# Nanobody design against nicotinamide-nucleotide amidohydrolase PncC

Target sequence: MKKVSDILAFLKAQELILTTAESCTAGRIIHLLAKISGSGECLDAGYVVYSVEAKKRLLGVKQQTIDCFTLTSEEVAREMVEGALKDSTANVVVATTGVAGPESIDGIPKGTVCFGWGFKQSKKLIVYTETKHFNGTRTQVLTKAARYALSRIPVLHKKLSSKKKDS

Starting nanobody, numbered sequentially along the chain: EVQLVESGGGLVQAGGSLRLSCAASGFTFSSANMYWYRQAPGKEREWVAAINPKGMSIYADSVKGRFTISRDNSKNTVYLQMNSLKPEDTAVYYCNVKVKVRGILTNQYWGQGTQVTVSS

Computed backbone of the complex, before any changes:
Amino acid sequence: MKKVSDILAFLKAQELILTTAESCTAGRIIHLLAKISGSGECLDAGYVVYSVEAKKRLLGVKQQTIDCFTLTSEEVAREMVEGALKDSTANVVVATTGVAGPESIDGIPKGTVCFGWGFKQSKKLIVYTETKHFNGTRTQVLTKAARYALSRIPVLHKKLSSKKKDS
Amino acid sequence: EVQLVESGGGLVQAGGSLRLSCAASGFTFSSANMYWYRQAPGKEREWVAAINPKGMSIYADSVKGRFTISRDNSKNTVYLQMNSLKPEDTAVYYCNVKVKVRGILTNQYWGQGTQVTVSS
Repeated sequence: MKKVSDILAFLKAQELILTTAESCTAGRIIHLLAKISGSGECLDAGYVVYSVEAKKRLLGVKQQTIDCFTLTSEEVAREMVEGALKDSTANVVVATTGVAGPESIDGIPKGTVCFGWGFKQSKKLIVYTETKHFNGTRTQVLTKAARYALSRIPVLHKKLSSKKKDS
Repeated sequence: EVQLVESGGGLVQAGGSLRLSCAASGFTFSSANMYWYRQAPGKEREWVAAINPKGMSIYADSVKGRFTISRDNSKNTVYLQMNSLKPEDTAVYYCNVKVKVRGILTNQYWGQGTQVTVSS
């Protein structure tokens, strides 16, 4: 997995401004970047939306989506991304919602984290989502999830760039 | 084993309608969430609509009010009714299912897709 400093260098090189929308990771994603000197150039906002009501009020997550797919779902993560992009000046957002442990919640196994990544380029919004399972303690799960969230940004951004080169 | 077969694509003029079907087999259809995605040339595959086992649905903003996802559990089939079609709806449309492996963890399966072309 790439070092966080490499991710920051990527953000700078690609003129990406990141906002995070974190539930289970509780600010760990933005913290990993913010502790590096010079990161402020690439950061807009960090939302920590731990409660259901905070997700709805601050990021516009719909109750219908929660009812249809539960809180720990890619569908909720997508709406967290969309809300954070709309409310901030960022051109990339990463979102997390999940069950870190020690217990399962609503039939969802501990260590399950749903991610969203949103990229805004020239008024286009492209959203990717993924569900991952991480082994370990609560702290290990949250740390792995936060690092994974950042590590995907260059991979997904490069996919967008190659797709823009239409034949 | 899991198979998804889309049909109903074609060429249609802007403002027209199409109904896509996806026949599913190899899993317990009545308990699965079902999805439609689309992929325009040179672009990433994007989510269009989702429906849960109870028939509750959600839509991407770009299609809300124009597209309707539905399911018939007796025929193991999911549908996408597309109305008021626009040239920007031109894409290959894919049916998708996430089949449970353990808890919420799933394997994703995709159909081969059906082409929808909307001419101006």

All structures and binding outcomes here are computed, and none has been checked by experiment.

## The CDR2 and CDR3 loops

Round 1 makes the edits I58->R/L105->Y. The binder's I58, in CDR2, packs against the target's Q64, T65, F69 and E75, while L105, in CDR3, has no lasting contact with the target. Introduced into the starting design, the pair produces a large loss in predicted binding.

The variant has no reliable bound pose, and the starting design remains the current lead. A long, charged arginine may be a poor substitute for a compact hydrocarbon against the target's F69 ring, but the two edits cannot be judged separately.

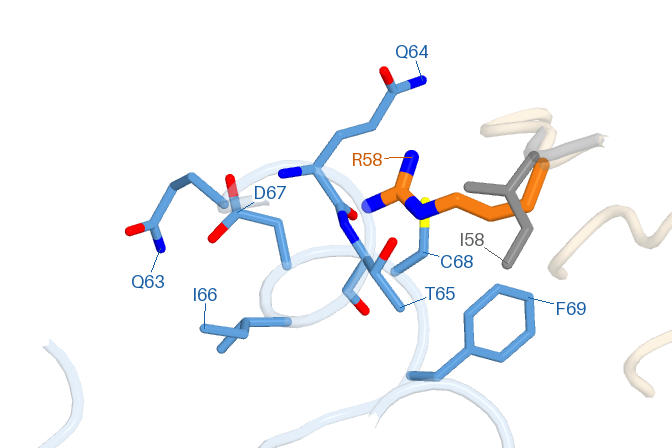
I58->R laid onto the starting pose near the target's Q64, T65, C68 and F69, with the old side chain gray, the new one orange and target residues blue. These views use one predicted model apiece and draw its polar contacts as dashes; the text goes by what most predictions agree on, which may be fewer bonds.

Round 2 tries R102->G in CDR3, where the arginine makes no consistent contact with the target. What this edit does to predicted binding is strengthen it.

The glycine makes no consistent contact either, but two appear in the binder's framework: E44 hydrogen-bonds to the target's Y128, and E46 forms a salt bridge with the target's K124. Removing a bulky, charged side chain may let the nanobody settle differently, although the contacts do not show how. R102->G is carried forward.

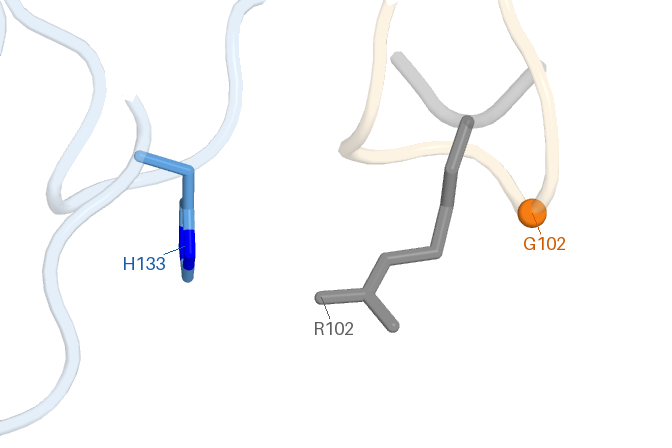
R102->G, shown with the target's H133.

## CDR2 and the target's helical patch

Round 3 shortens a CDR2 side chain with I51->V. The isoleucine only grazes the target's F69. Computed for this edit: essentially unaltered binding to the target.

Valine grazes F69 in the same way. The hydrogen bond from the binder's E44 to the target's Y128 disappears without an evident cost. The extra carbon of isoleucine seems to add little here, and the current lead keeps I51.

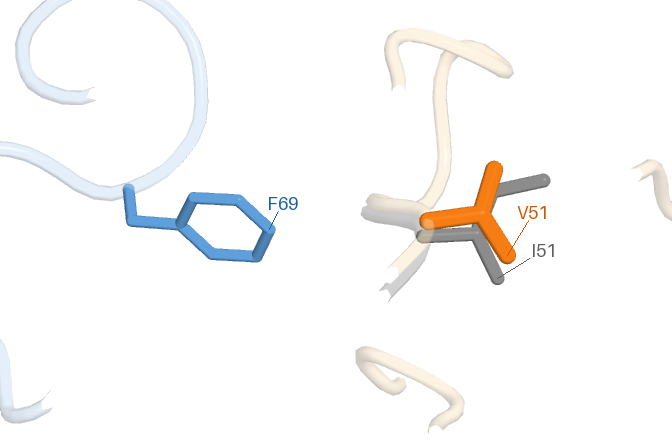
I51->V beside the target's F69.

Round 4 makes the same substitution further along CDR2, I58->V, at the residue that lies against the target's Q64, T65, F69 and E75. The predicted binding verdict is much worsened.

No dependable pose emerges, and the edit is dropped. Valine keeps the branched, nonpolar character of isoleucine but has a shorter reach, so this design probably relies on how fully the side chain fills the space between the target's F69 and E75.

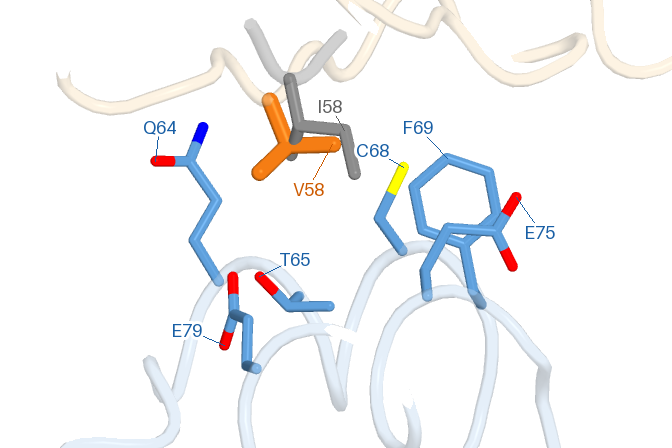
I58->V among the target's Q64, T65, C68, F69 and E75.

Round 5 tests N52->I. This CDR2 asparagine hydrogen-bonds to the backbone of the target's C68 and rests against F69. The effect on predicted binding is strongly negative.

The complex cannot be modelled with confidence, so N52 stays. Isoleucine is similar in size and could in principle lie against an aromatic ring, but its side chain cannot form a hydrogen bond. Leaving the target's backbone without that polar partner is a likely cause.

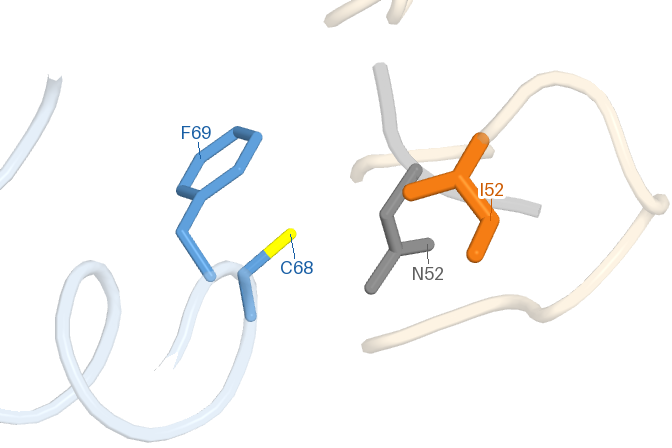
N52->I next to the target's C68 and F69.

Round 6 combines I51->G/I58->M. The binder's I51 just brushes the target's F69, whereas I58 sits against Q64, T65, F69 and E75. Compared with the current lead, the pair is predicted to reduce affinity sharply.

There is no trustworthy pose to inspect, and neither edit is kept. Glycine could loosen the base of CDR2, and flexible, unbranched methionine may not reproduce the shape of isoleucine. Either or both could be responsible, though this is the third variant without I58 to fare badly.

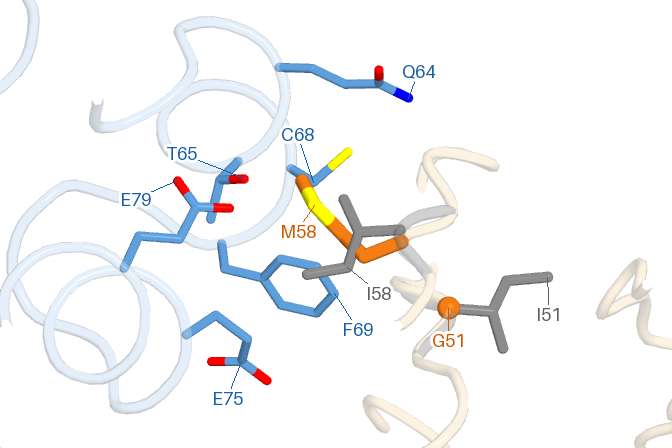
I51->G/I58->M laid onto the current lead's pose, near the target's Q64, T65, C68, F69 and E75.

## CDR3 and the target's E74 and strands

Round 7 reverses a charge with K98->D. The lysine, in CDR3, forms a salt bridge with the target's E74. Introduced into the current lead, the edit produces a large loss in computed binding.

The variant finds no convincing pose and is set aside. Aspartate cannot make the salt bridge, and it would bring a negative charge toward a glutamate. This round alone cannot distinguish lost attraction from added repulsion.

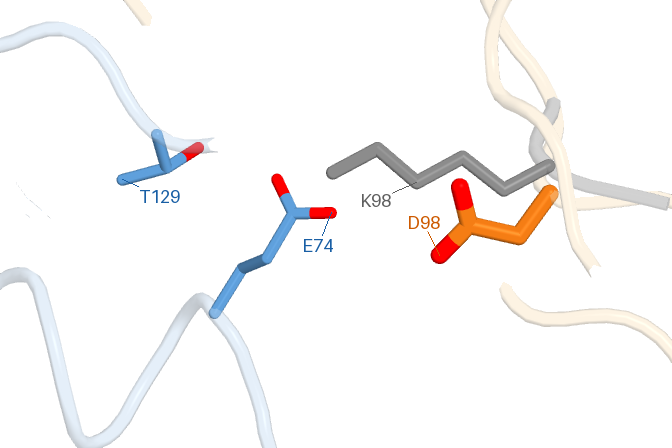
K98->D laid onto the current lead's pose, with the target's E74 and T129.

Round 8 replaces the same partner of the target's E74 with an uncharged aromatic residue, K98->F. What this does to predicted binding is weaken it severely.

Again the pose is uncertain, and the lysine is retained. Phenylalanine adds no negative charge, so repulsion cannot account for both results. The simplest shared explanation is that the interface depends on a positive partner for the target's E74.

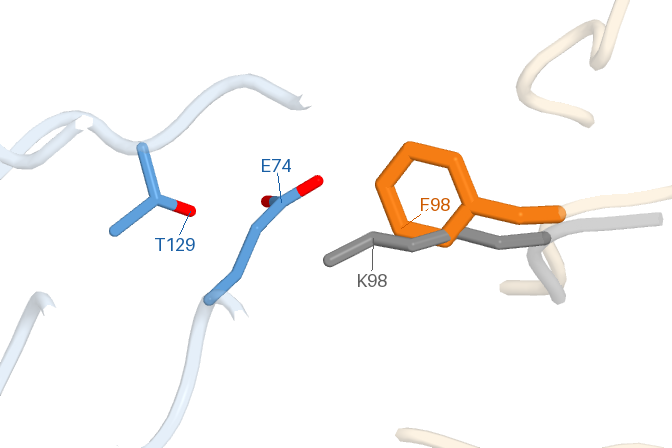
K98->F laid onto the current lead's pose, with the target's E74 and T129.

Round 9 puts two prolines into CDR3, V99->P/L105->P. Neither original residue stays in contact with the target. Computed for the pair: tighter binding.

The binder's P105 now packs against T131 on a target strand, while P99 still has no regular partner. Proline restricts the backbone, so the edits may hold the loop in a suitable shape as well as adding a contact. Neither is tested alone, and both pass into the current lead.

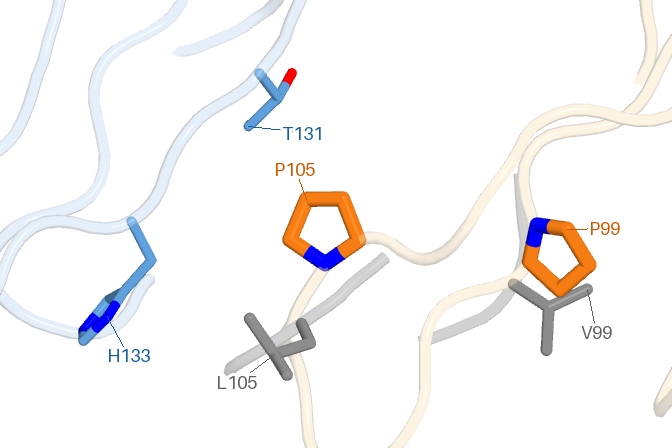
V99->P/L105->P, shown with the target's T131 and H133.

## The target's F69, E75 and P109

Round 10 enlarges a CDR2 residue with A50->W. The alanine's methyl group lies against the target's F69. The modelled binding verdict is far worse than for the current lead.

No credible pose is obtained, and A50 stays. The target's F69 is already surrounded by the binder's N33, A50, N52 and I58, so there is probably no room for an indole ring. A nonpolar contact is not necessarily an invitation to add bulk.

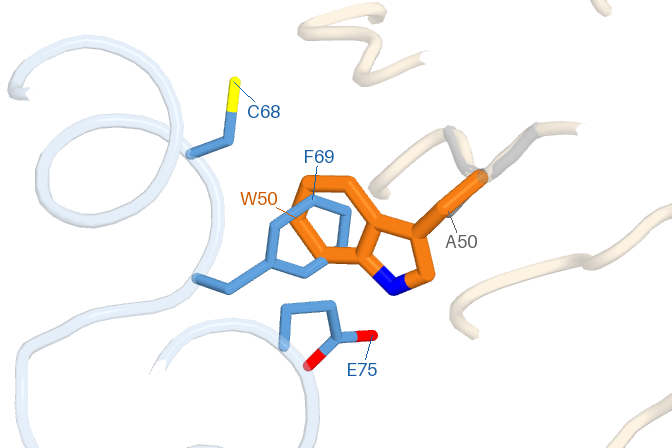
A50->W laid onto the current lead's pose, near the target's C68, F69 and E75.

Round 11 makes the edit I104->V in CDR3, where the isoleucine packs against P109 in a target loop. The effect on predicted binding is about neutral.

Valine keeps the contact with the target's P109, which suggests that either branched hydrocarbon can cover the proline ring. With no clear gain, the current lead keeps I104.

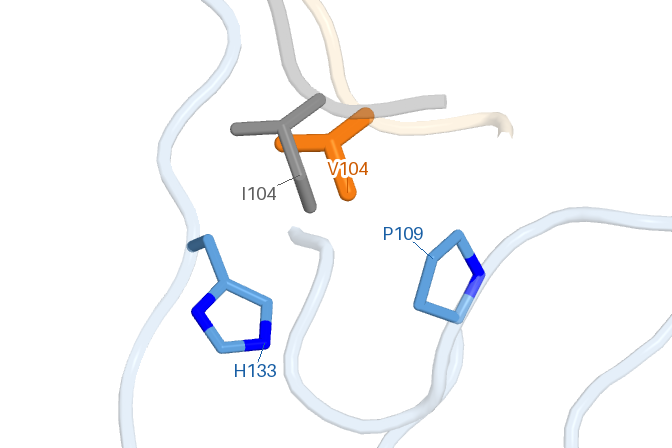
I104->V beside the target's P109 and H133.

Round 12 tries S57->K in CDR2. The serine takes part in a backbone hydrogen bond with the target's Q64. Compared with the current lead, the edit is predicted to reduce affinity.

The hydrogen bond survives, as a main-chain interaction can when the side chain changes, and the binder's I58 even gains a contact with the target's C68. These contacts do not explain the decline. The lysine is not carried forward.

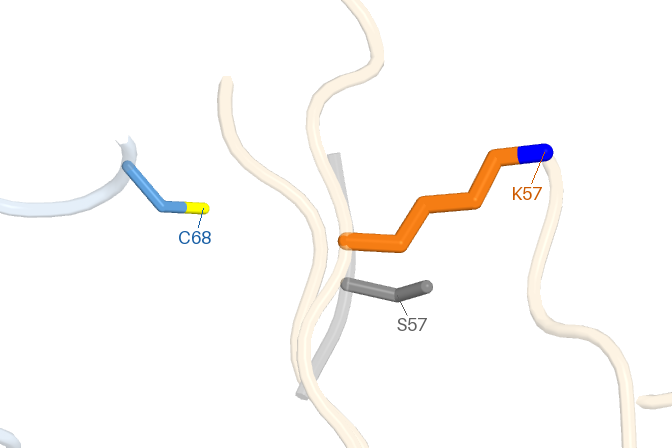
S57->K, shown with the target's C68.

Round 13 pairs Y35->I/I104->D. The binder's Y35, in CDR1, both hydrogen-bonds to and packs against the target's E75, and I104 rests on the target's P109. Introduced into the current lead, the pair produces a loss in predicted binding.

I35 only skims E75, and D104 has no persistent contact. Elsewhere the binder shifts: N52 loses the target's F69, P105 trades T131 for T112, E44 trades packing on L160 for packing on Y128, and T106 reaches the target's K132. Removing the tyrosine's hydroxyl and placing a charge by a nonpolar proline are both plausible costs, but their shares are unknown. Both edits are dropped.

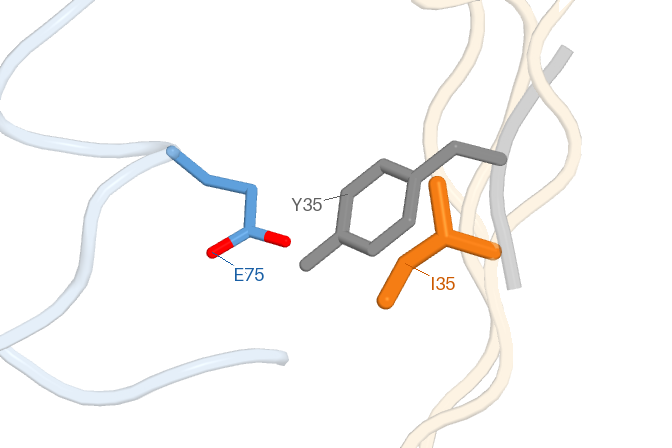
Y35->I next to the target's E75.

Round 14 makes the edits Y35->W/I58->V. Both original residues touch the target's E75, Y35 with a hydrogen bond, and I58 also lies against Q64, T65 and F69. What the pair does to computed binding is weaken it.

W35 preserves both the hydrogen bond and the packing with E75. V58 keeps the target's Q64, T65 and F69 and adds C68, but no longer reaches E75. The binder's N52 also loses F69, and E44 loses its hydrogen bond to the target's Y128.

The decline is milder than for I58->V in round 4. The larger tryptophan might compensate in part, but the current lead has also acquired two prolines since then, so no credit can be assigned. Y35 and I58 remain.

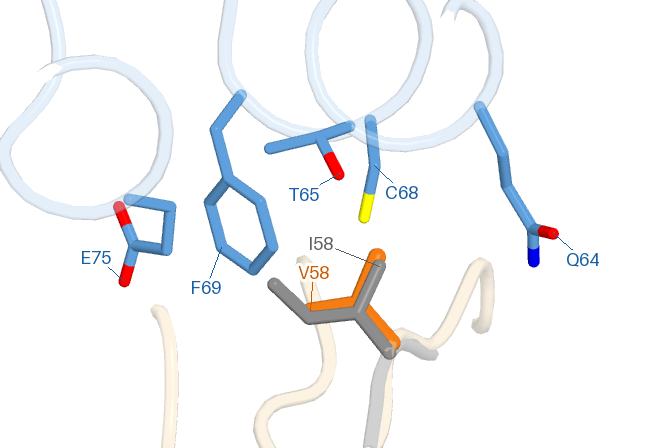
I58->V among the target's Q64, T65, C68, F69 and E75.

## The loops around the target's C68

Round 15 removes a CDR2 side chain with M56->G. The methionine packs against the target's D67 and C68. Computed for this edit: tighter binding to the target.

G56 makes only glancing contact with C68 and F69, and the binder's I58 lets go of the target's Q64. The gain therefore comes with less packing, and the contacts do not account for it. Glycine may let the CDR2 turn adopt a more comfortable backbone shape. M56->G joins the current lead.

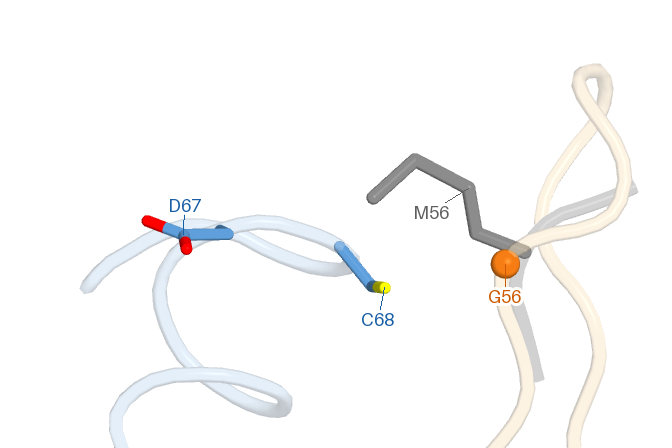
M56->G beside the target's D67 and C68.

Round 16 tests N52->V, at the CDR2 asparagine that hydrogen-bonds to the backbone of the target's C68 and touches F69. The predicted binding verdict is greatly worsened.

Valine packs against both C68 and F69, but the hydrogen bond is gone, as is the one from the binder's E44 to the target's Y128. Together with N52->I, this suggests that nonpolar packing cannot replace the asparagine's bond to the backbone. The edit is discarded.

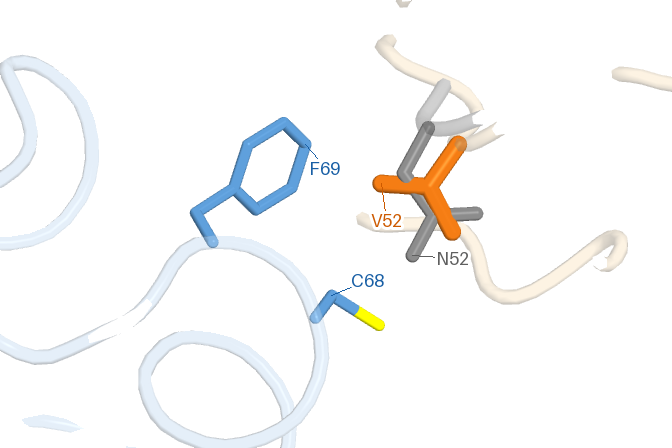
N52->V next to the target's C68 and F69.

Round 17 combines N33->W/G102->V. The binder's N33, in CDR1, packs against the target's F69, and G102, in CDR3, now lightly touches the target's P109. The effect on modelled binding is strongly negative.

The variant has no well-defined pose, and neither edit is kept. Tryptophan could crowd F69, as suspected at binder position 50, and valine could deny CDR3 a shape that glycine allows. The round does not separate these possibilities.

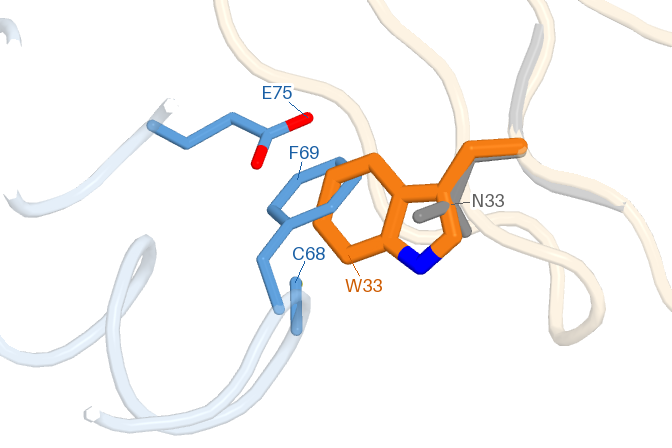
N33->W laid onto the current lead's pose, near the target's C68, F69 and E75.

## The resulting interface

The best design overall is the one from round 15, carrying M56->G/V99->P/R102->G/L105->P. It is predicted to bind far better than the starting nanobody, and its interface is modelled with confidence.

Final sequence: EVQLVESGGGLVQAGGSLRLSCAASGFTFSSANMYWYRQAPGKEREWVAAINPKGGSIYADSVKGRFTISRDNSKNTVYLQMNSLKPEDTAVYYCNVKPKVGGIPTNQYWGQGTQVTVSS

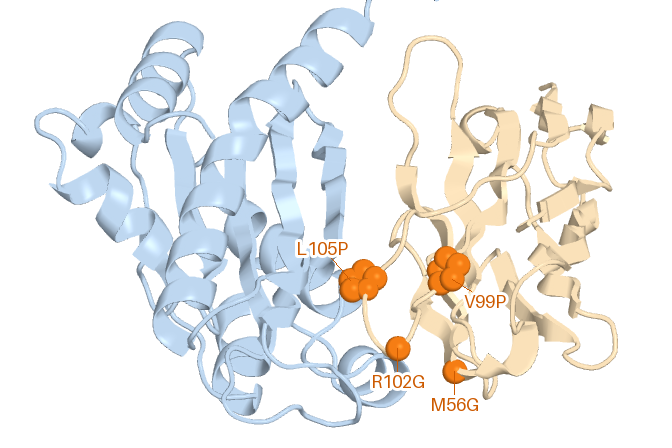
The whole final complex, with the target pale blue, the binder pale orange and the side chains that differ from the start as orange spheres.

The predictions favor a close fit around the target's F69 and its neighboring helical residues. The binder supplies a small residue at position 50, an asparagine at 52 for the target's C68 backbone, and an isoleucine at 58 against T65, F69 and E75. The binder's N33 also touches F69, and S57 keeps its backbone hydrogen bond with the target's Q64. For the two target glutamates, the favored partners are lysine at binder position 98 for E74 and a hydrogen-bonding aromatic at 35 for E75.

Around this core, the predictions favor glycine at binder positions 56 and 102, the proline pair at 99 and 105, and isoleucine or valine at 104 against the target's P109. The framework also takes part in the final model, although no edit tests it: the binder's E44 meets the target's I126, Y128 and L160, W47 packs against the target's R78, and D61 forms a salt bridge with the target's K62.

The predictions argue against tryptophan at binder position 50, nonpolar replacements for N52, lysine at 57 and removal of the charge at 98. Every variant that replaces I58 also falls behind. All the predicted gains come from keeping these contacts in place and editing the loop positions around them.